Designing a minibinder against 5-formyltetrahydrofolate cyclo-ligase

Let's begin with a phenylalanine. It sits on a loop of our target, 5-formyltetrahydrofolate cyclo-ligase from Anoxybacillus, and side chains from two helices of a 65-residue minibinder gather around it. Every structure and every effect on binding here is computed rather than measured.

The target: MDKKQLRQQIKQRLLHMTKEERKKKENVIHDILFHQHLWQTAQVIGITISRQIEIDTTCIIERAWQEGKKVAIPKCDVTTKQMTFREIRSFQQTERTFFDLYEPIVEETREVRKHEIALLFVPGLAFVRKGYRLGYGGGYYDRYLVDFPNDTLSLAYDCQIVSTLPIEQHDIPVQIIITNEGIVVCENE

The starting binder: GEEIRRRYEEALEAFRELGETDYAALVLAALELFEKDKDTMSESEKDFYVQFLEMAEEEVEKKAQ

The predicted pose of the binder on its target:
Amino acid sequence: MDKKQLRQQIKQRLLHMTKEERKKKENVIHDILFHQHLWQTAQVIGITISRQIEIDTTCIIERAWQEGKKVAIPKCDVTTKQMTFREIRSFQQTERTFFDLYEPIVEETREVRKHEIALLFVPGLAFVRKGYRLGYGGGYYDRYLVDFPNDTLSLAYDCQIVSTLPIEQHDIPVQIIITNEGIVVCENE
Amino acid sequence: GEEIRRRYEEALEAFRELGETDYAALVLAALELFEKDKDTMSESEKDFYVQFLEMAEEEVEKKAQ
């Protein structure tokens, strides 16, 4: 199965879940996350503002602020192929951009450098248990991860875990995946 | 490469027909960068432009509904 076919298959699985199923699974995922040592000790997190079929991250962002953590969200630049993270202190410091993405308003936010991010949430459409991902588009995270020095994790519904992916030599796996069925420790190195 | 360029041009024209001038400008910028570097880009870079194209094509379909 090629990447395009797999993306379409997984998107259909995600769309097939009812609102009630998604909420139940999200609550389990969020509860597992908040009890993890790597979450509890992280003072700065890097995370996306989720789109409609993704696991909801707005509750995670709000919880991080309640705990006194700093939250950085990404801004991508097509021309330079760079992804930078910028601290937001409220959703008012974000703007809607292309493809229903929310990005930080540069004039209202400060850049957060890689080494400052203690825990990076890495999005994906599908995952294998070894921590490799099929992304939505752009390869920004694979480039960002090359020299990222700290902890990485992904959140996934159980239906996003697949047995095989087309994996390329430059792909970088995440350290753990949290699902509604438990934690996958991705031991690759 | 010629199929990737054709698909970009189709997405660009579709956004123009829909009146989505900001999306059209974004797609055109990506196409110009792809064409500039296509002979020297890595497989990872090529995959970036293909994934961007797929997102643009999906957005055209969404907006056409």
């Amino acid at each position: 199965m090629d990447k395009k076919q797999l993306r379409q298959q997984i998107k259909q699985r995600l769309l097939h879940m009812t609102k009630e199923e998604r909420k139940k699974k999200e609550n389990v995922i969020h509860d597992i996350l908040f009890h993890q040592h790597l979450w509890q000790t992280a003072q700065v997190i890097g995370i996306t503002i989720s789109r409609q079929i993704e696991i909801d991250t707005t509750c995670i962002i709000e919880r991080a602020w309640q705990e006194g953590k700093k939250v950085a969200i990404p801004k991508c630049d097509v021309t330079t192929k760079q992804m930078t993270f910028r601290e937001i202190r409220s959703f008012q410091q974000t703007e809607r951009t292309f493809f229903d993405l929310y990005e930080p308003i540069v004039e209202e936010t400060r850049e957060v450098r890689k080494h400052e991010i203690a825990l990076l949430f890495v999005p994906g459409l599908a995952f294998v248990r070894k921590g490799y991902r099929l992304g939505y588009g752009g390869g920004y995270y694979d480039r960002y991860l090359v020299d990222f020095p700290n902890d990485t994790l992904s959140l996934a519904y159980d239906c996003q875990i697949v047995s095989t992916l087309p994996i390329e030599q430059h792909d970088i796996p995440v350290q753990i995946i949290i699902t509604n069925e438990g934690i996958v420790v991705c031991e690759n190195e | 490469g010629e199929e990737i360029r054709r698909r970009y041009e189709e997405a660009l024209e579709a956004f123009r027909e829909l009146g989505e001038t900001d999306y059209a400008a974004l797609v055109l910028a990506a196409l110009e960068l792809f064409e500039k570097d296509k002979d020297t880009m890595s497989e990872s870079e090529k995959d970036f432009y293909v994934q961007f194209l797929e997102m643009a094509e999906e957005e055209v379909e969404k907006k056409a509904q």

That phenylalanine is target F99, and it meets binder Y23 and L26 on helix 2, and F52, M55 and E59 on helix 3. The target also offers a glycine-rich loop, G135 to G139, and a basic helix bearing K3, R7 and K11. Each trial applies swaps to the running best, initially our starting binder.

1. We try A29K/S44K/F52L. A29 on helix 2 and S44 on helix 3 have no lasting contacts, while F52 rests against target F99. The variant underperforms in silico. It has no reliably modelled pose, so we cannot tell whether the added charges or the lost ring are responsible.

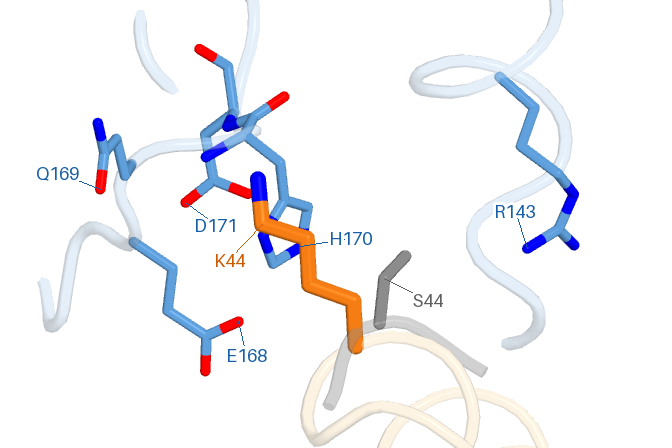
S44K, overlaid on the earlier pose, with the old side chain gray, the new one orange, and target residues including R143, E168 and D171 blue. In every panel, a dashed line is a polar contact in that particular model; the discussion ignores those that don't recur across predictions.

2. L33I/S44T puts branching next to the backbone at both positions. L33, on helix 2, lies against target V78 and T79. Computed binding goes down, and the placement is uncertain. Such side chains suit helices less well than leucine does, which may contribute.

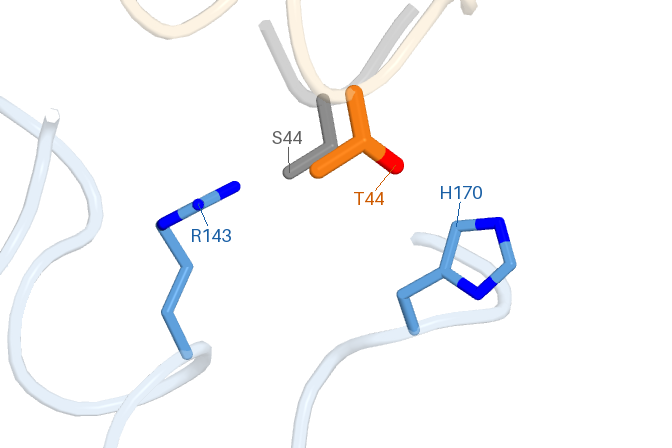
S44T beside target R143 and H170.

3. S44N/A56W changes the same serine and enlarges a helix 3 alanine that only grazes target F99. Predicted affinity is lower. Tryptophan may crowd the interface, though we have no dependable pose to check.

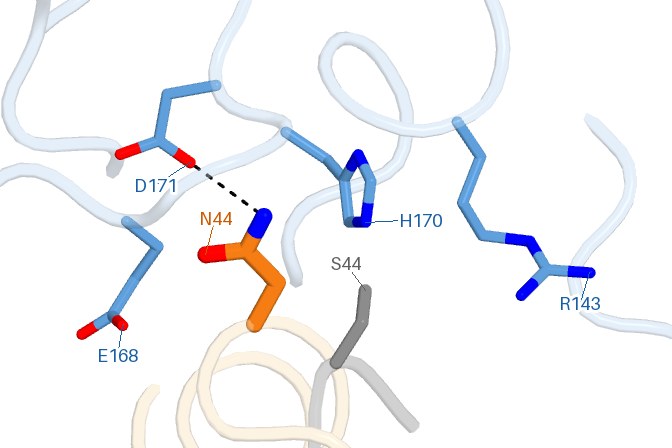
S44N with target R143, E168, H170 and D171.

4. Now take L26H/Q51K. L26 presses on target F98 and F99, while Q51, on helix 3, hydrogen-bonds to target R7 and the G137 backbone. The modelled interaction gets much weaker, with no clear arrangement. Plausibly histidine is too polar for the aromatic patch, or lysine repels the arginine.

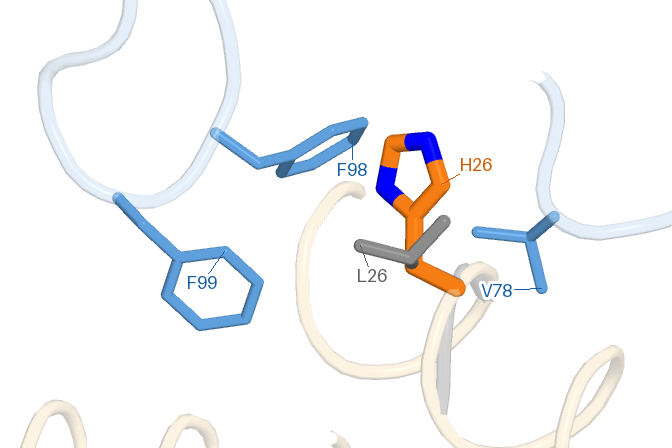
L26H, overlaid on the earlier pose, with target V78, F98 and F99.

5. S44R/D47L adds an arginine to helix 3 and replaces the aspartate that salt-bridges target K3. Computed binding drops sharply. The pose is unresolved, but a more positive helix may be a poor match for the target's basic residues.

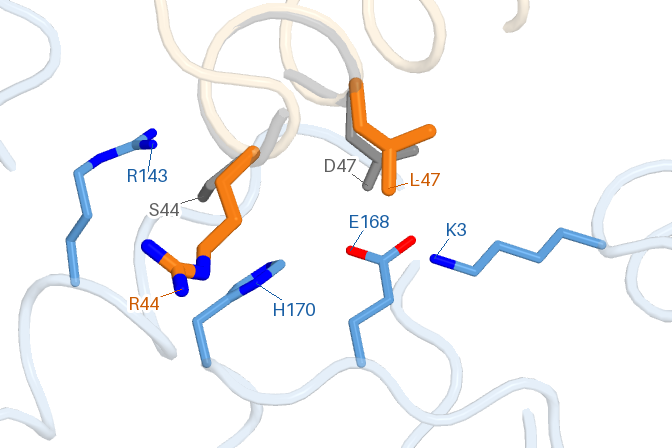
S44R/D47L, overlaid on the earlier pose, with target K3, R143, E168 and H170.

6. Y49F/F52Y/E58R lies wholly on helix 3. Y49 hydrogen-bonds to target K81, F52 touches target F99, and E58 pairs with target K11. The combination is predicted to be very harmful. Lacking a trustworthy pose, we can only suspect the missing hydroxyl at 49, the extra one at 52, or the charge reversal.

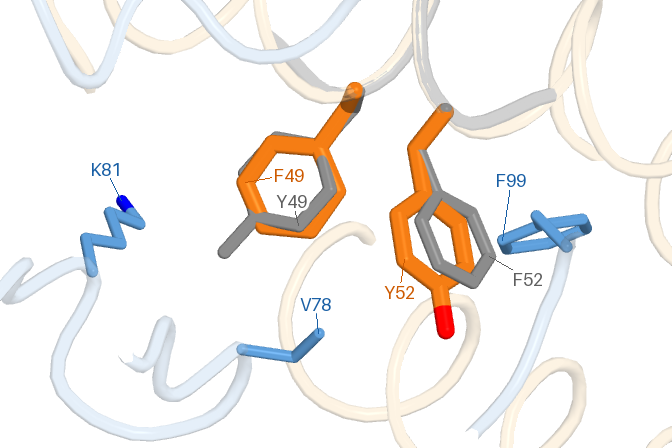
Y49F/F52Y, overlaid on the earlier pose, with target V78, K81 and F99.

7. Consider A30E/E45D. A30 on helix 2 brushes target V78, and E45 on helix 3 just reaches target K81. Predicted affinity is essentially unchanged, so we keep the starting binder. E30 leans on target V78 and D45 salt-bridges target R143, but binder D47 now sits near the target's acidic E168. Gains and repulsion may cancel.

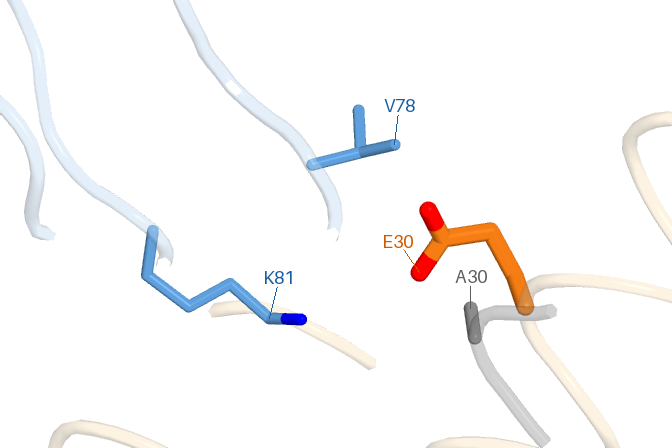
A30E beside target V78 and K81.

8. Next is Y23H/F48Y/E59D. Y23 contacts target F98 and F99 and hydrogen-bonds to the latter's backbone. On helix 3, F48 covers target G138 and Y140, and E59 touches target F99. This design underperforms in silico and cannot be placed reliably. Smaller side chains at 23 and 59 might leave the aromatic patch less well covered.

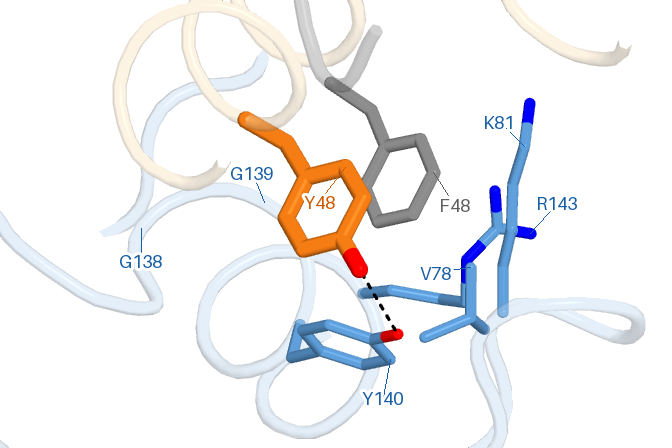
F48Y with target G138, G139, Y140 and R143.

9. S44R/A56L enlarges both the unengaged serine and the alanine at the edge of target F99. Predicted affinity is far lower, and there is no firm pose to explain it. Both variants containing R44 fare badly, but each has another swap that could be responsible.

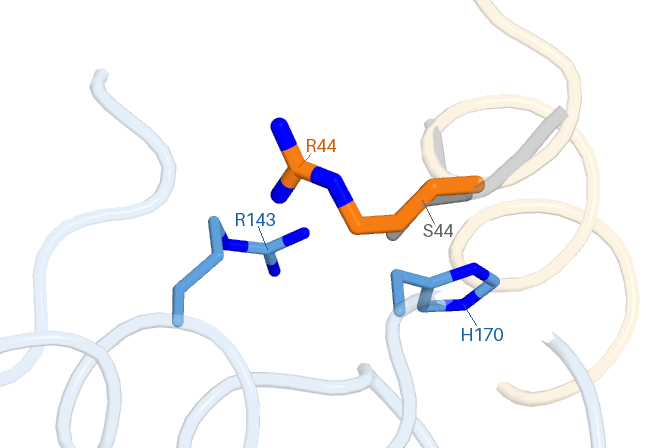
S44R, overlaid on the earlier pose, with target R143 and H170.

10. D37E/F48D lengthens a helix 2 acid with no regular partner and replaces the ring lying on target G138 and Y140. Computed binding goes up, and this becomes the running best. E37 salt-bridges target K81, presumably thanks to its longer reach. D48 stays against target G138 and hydrogen-bonds to the G139 backbone. Binder S44 also meets target E168, and binder Q51 bonds to the backbone of target G135. Glycine-rich loops often cradle anions, so aspartate may suit this spot, though neither swap is tested alone.

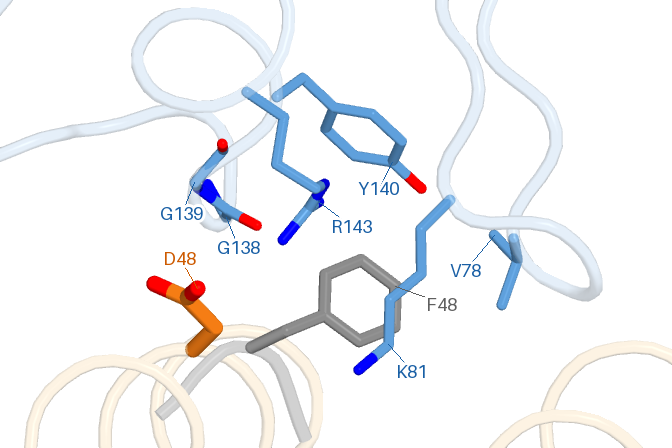
F48D with target G138, G139, Y140 and R143.

11. On that design we make E43Y/A56G. These helix 3 residues skim target E168 and F99, respectively. The modelled interaction becomes far weaker, leaving no credible pose. Glycine may destabilize the helix, or tyrosine may be hard to accommodate.

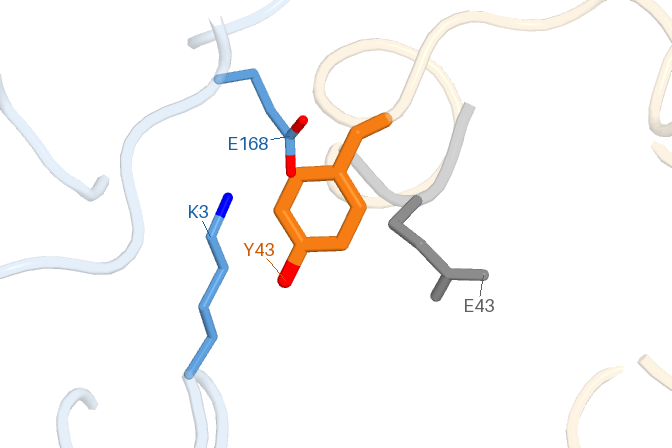
E43Y beside target K3 and E168.

12. Now A30W/D47E. A30 is still at the fringe of target V78, while D47 by now touches target K3 and salt-bridges target R7. The pair outperforms the running best in silico and is carried forward. W30 spreads across target V78, G138 and Y140, and E47 keeps the aspartate's partners. Elsewhere, binder S44 lets go of target E168, binder E54 meets target K4, and binder Q51 shifts a backbone bond from target G135 to G139. The surface buried by tryptophan is a likely explanation, though it is not isolated.

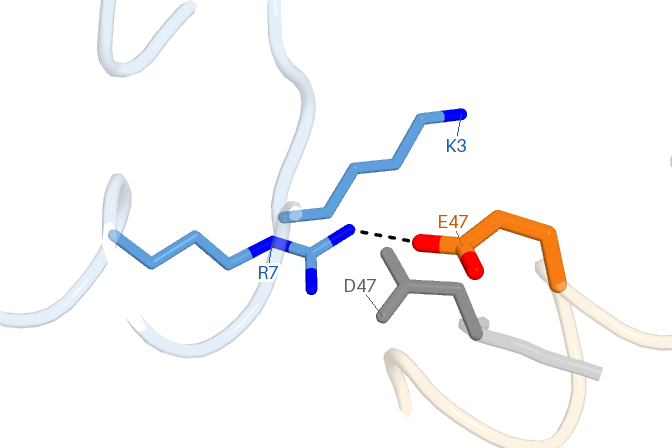
D47E beside target K3 and R7.

13. W30E/D48F replaces that tryptophan and restores the original ring at 48, where aspartate now touches target G138 and salt-bridges target R143, close to target D142. Computed binding falls steeply, and the geometry is uncertain. E30 and F48 coexisted in trial 7 at about the starting level, so we are probably giving back earlier gains.

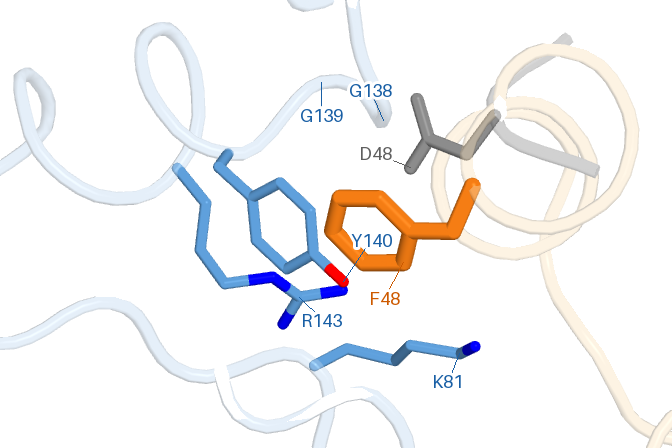
D48F with target G138, G139, Y140 and R143.

14. Take S44K/E47D/F52L. S44 hardly reaches target E168, E47 engages target K3 and R7, and F52 sits against target F99. Predicted affinity is higher, giving us a new running best. K44 salt-bridges target D142, perhaps offsetting that acid's closeness to binder D48. D47 keeps the same partners. L52 and Q51 settle against target G138, while W30 leaves target V78, G138 and Y140 for F99. Remember that S44K and F52L were part of the setback in trial 1. The difference could be the absence of A29K, or the swaps adopted since, with tryptophan now taking over the lost ring's contact.

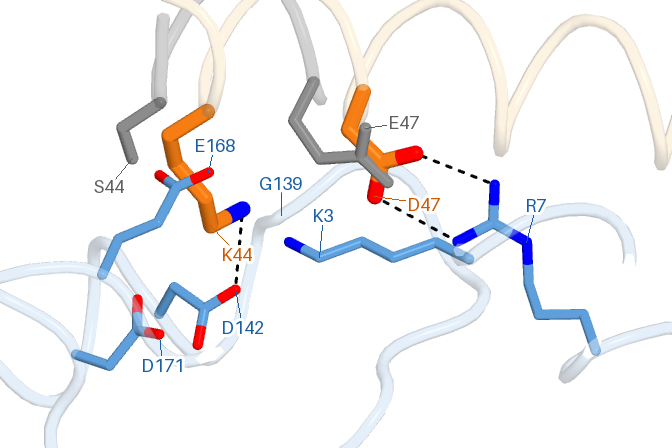
S44K/E47D with target K3, R7, D142 and E168.

15. E17A/S42T alters helix 1 and the loop before helix 3, where neither residue holds a target contact. The swaps are predicted to be harmless, but bring no gain and are not kept. The new residues also stay unengaged, which probably explains it.

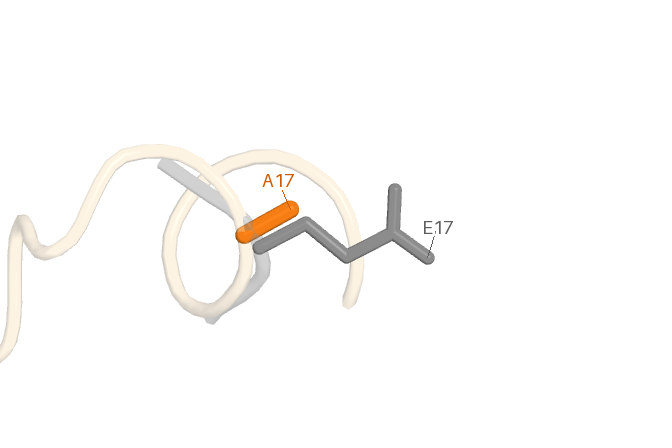
E17A, with no target residue near enough to draw.

16. E17A/S42T/K63R repeats those swaps and adds one at a helix 3 lysine without a target partner. Computed binding holds level, and the running best stands. Arginine preserves the charge and finds no partner either.

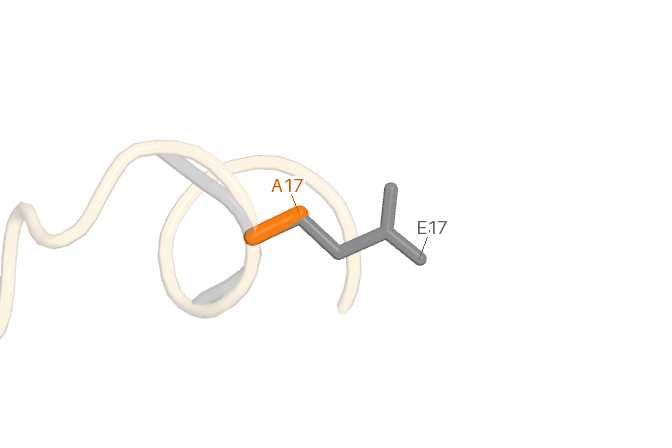
E17A in the triple swap, with no target residue in drawing range.

17. E13Q/K63R combines that lysine swap with neutralizing a helix 1 glutamate, also outside the interface. The modelled interaction is about as strong as before, so neither is adopted. Both new side chains appear to be bystanders.

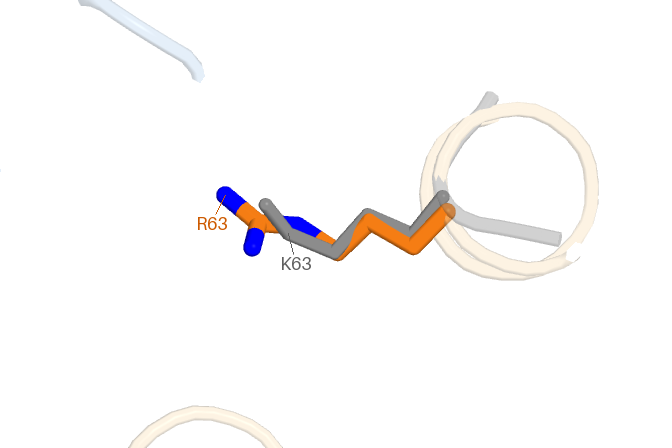
K63R, with no target residue close enough to show.

18. T21E/S42T changes a helix 2 threonine and the loop serine, both without persistent target contacts. Predicted affinity stays about the same, and we retain the running best. Neither replacement engages the target, so the added charge probably matters little.

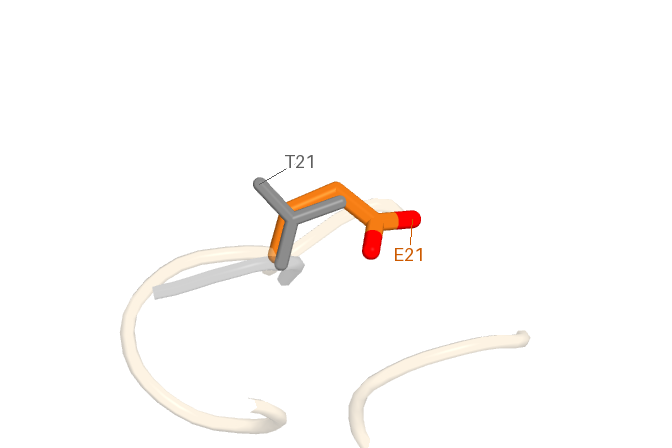
T21E, with the target too distant to draw.

The best design overall comes from trial 14 and carries A30W/D37E/S44K/F48D/F52L. It far outperforms the starting binder in silico, and its interface is modelled with confidence.

Its sequence: GEEIRRRYEEALEAFRELGETDYAALVLAWLELFEKEKDTMSEKEKDDYVQLLEMAEEEVEKKAQ

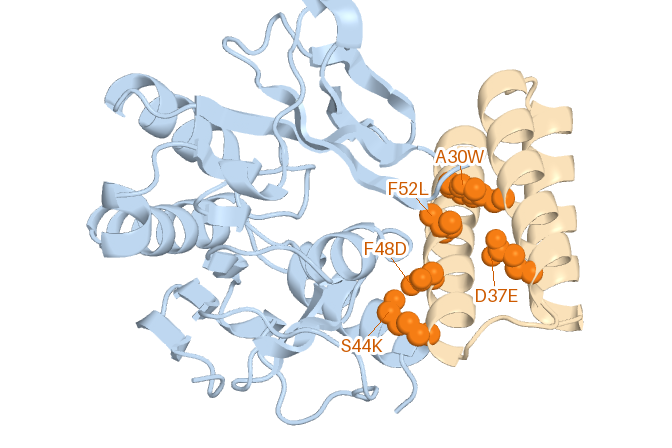
The final complex, with the target pale blue, the binder pale orange, and side chains that differ from the start as orange spheres.

So what does this target want? The predictions favor hydrophobic cover for its aromatic patch: binder Y23 and L26 over target F98 and F99, with binder W30 and M55 also against the latter. At the glycine-rich loop, they favor binder Q51 for backbone hydrogen bonds, leucine at 52 for packing, and a small acid at 48 that reaches target R143.

Around those contacts, they favor complementary charges. Binder E37 pairs with target K81, which also hydrogen-bonds to binder Y49. Binder D47 and E54 pair with target R7, binder E58 with target K11, and binder K44 and K62 with target D142 and D100, respectively. Either acid seems to serve at 47.

The predictions discourage histidine at binder positions 23 and 26, positive charge at 51 and 58, losing the acid at 47, and replacing alanine at 56, although each warning comes from combined swaps. Changes away from the interface, at 13, 17, 21, 42 and 63, leave computed binding about where it was.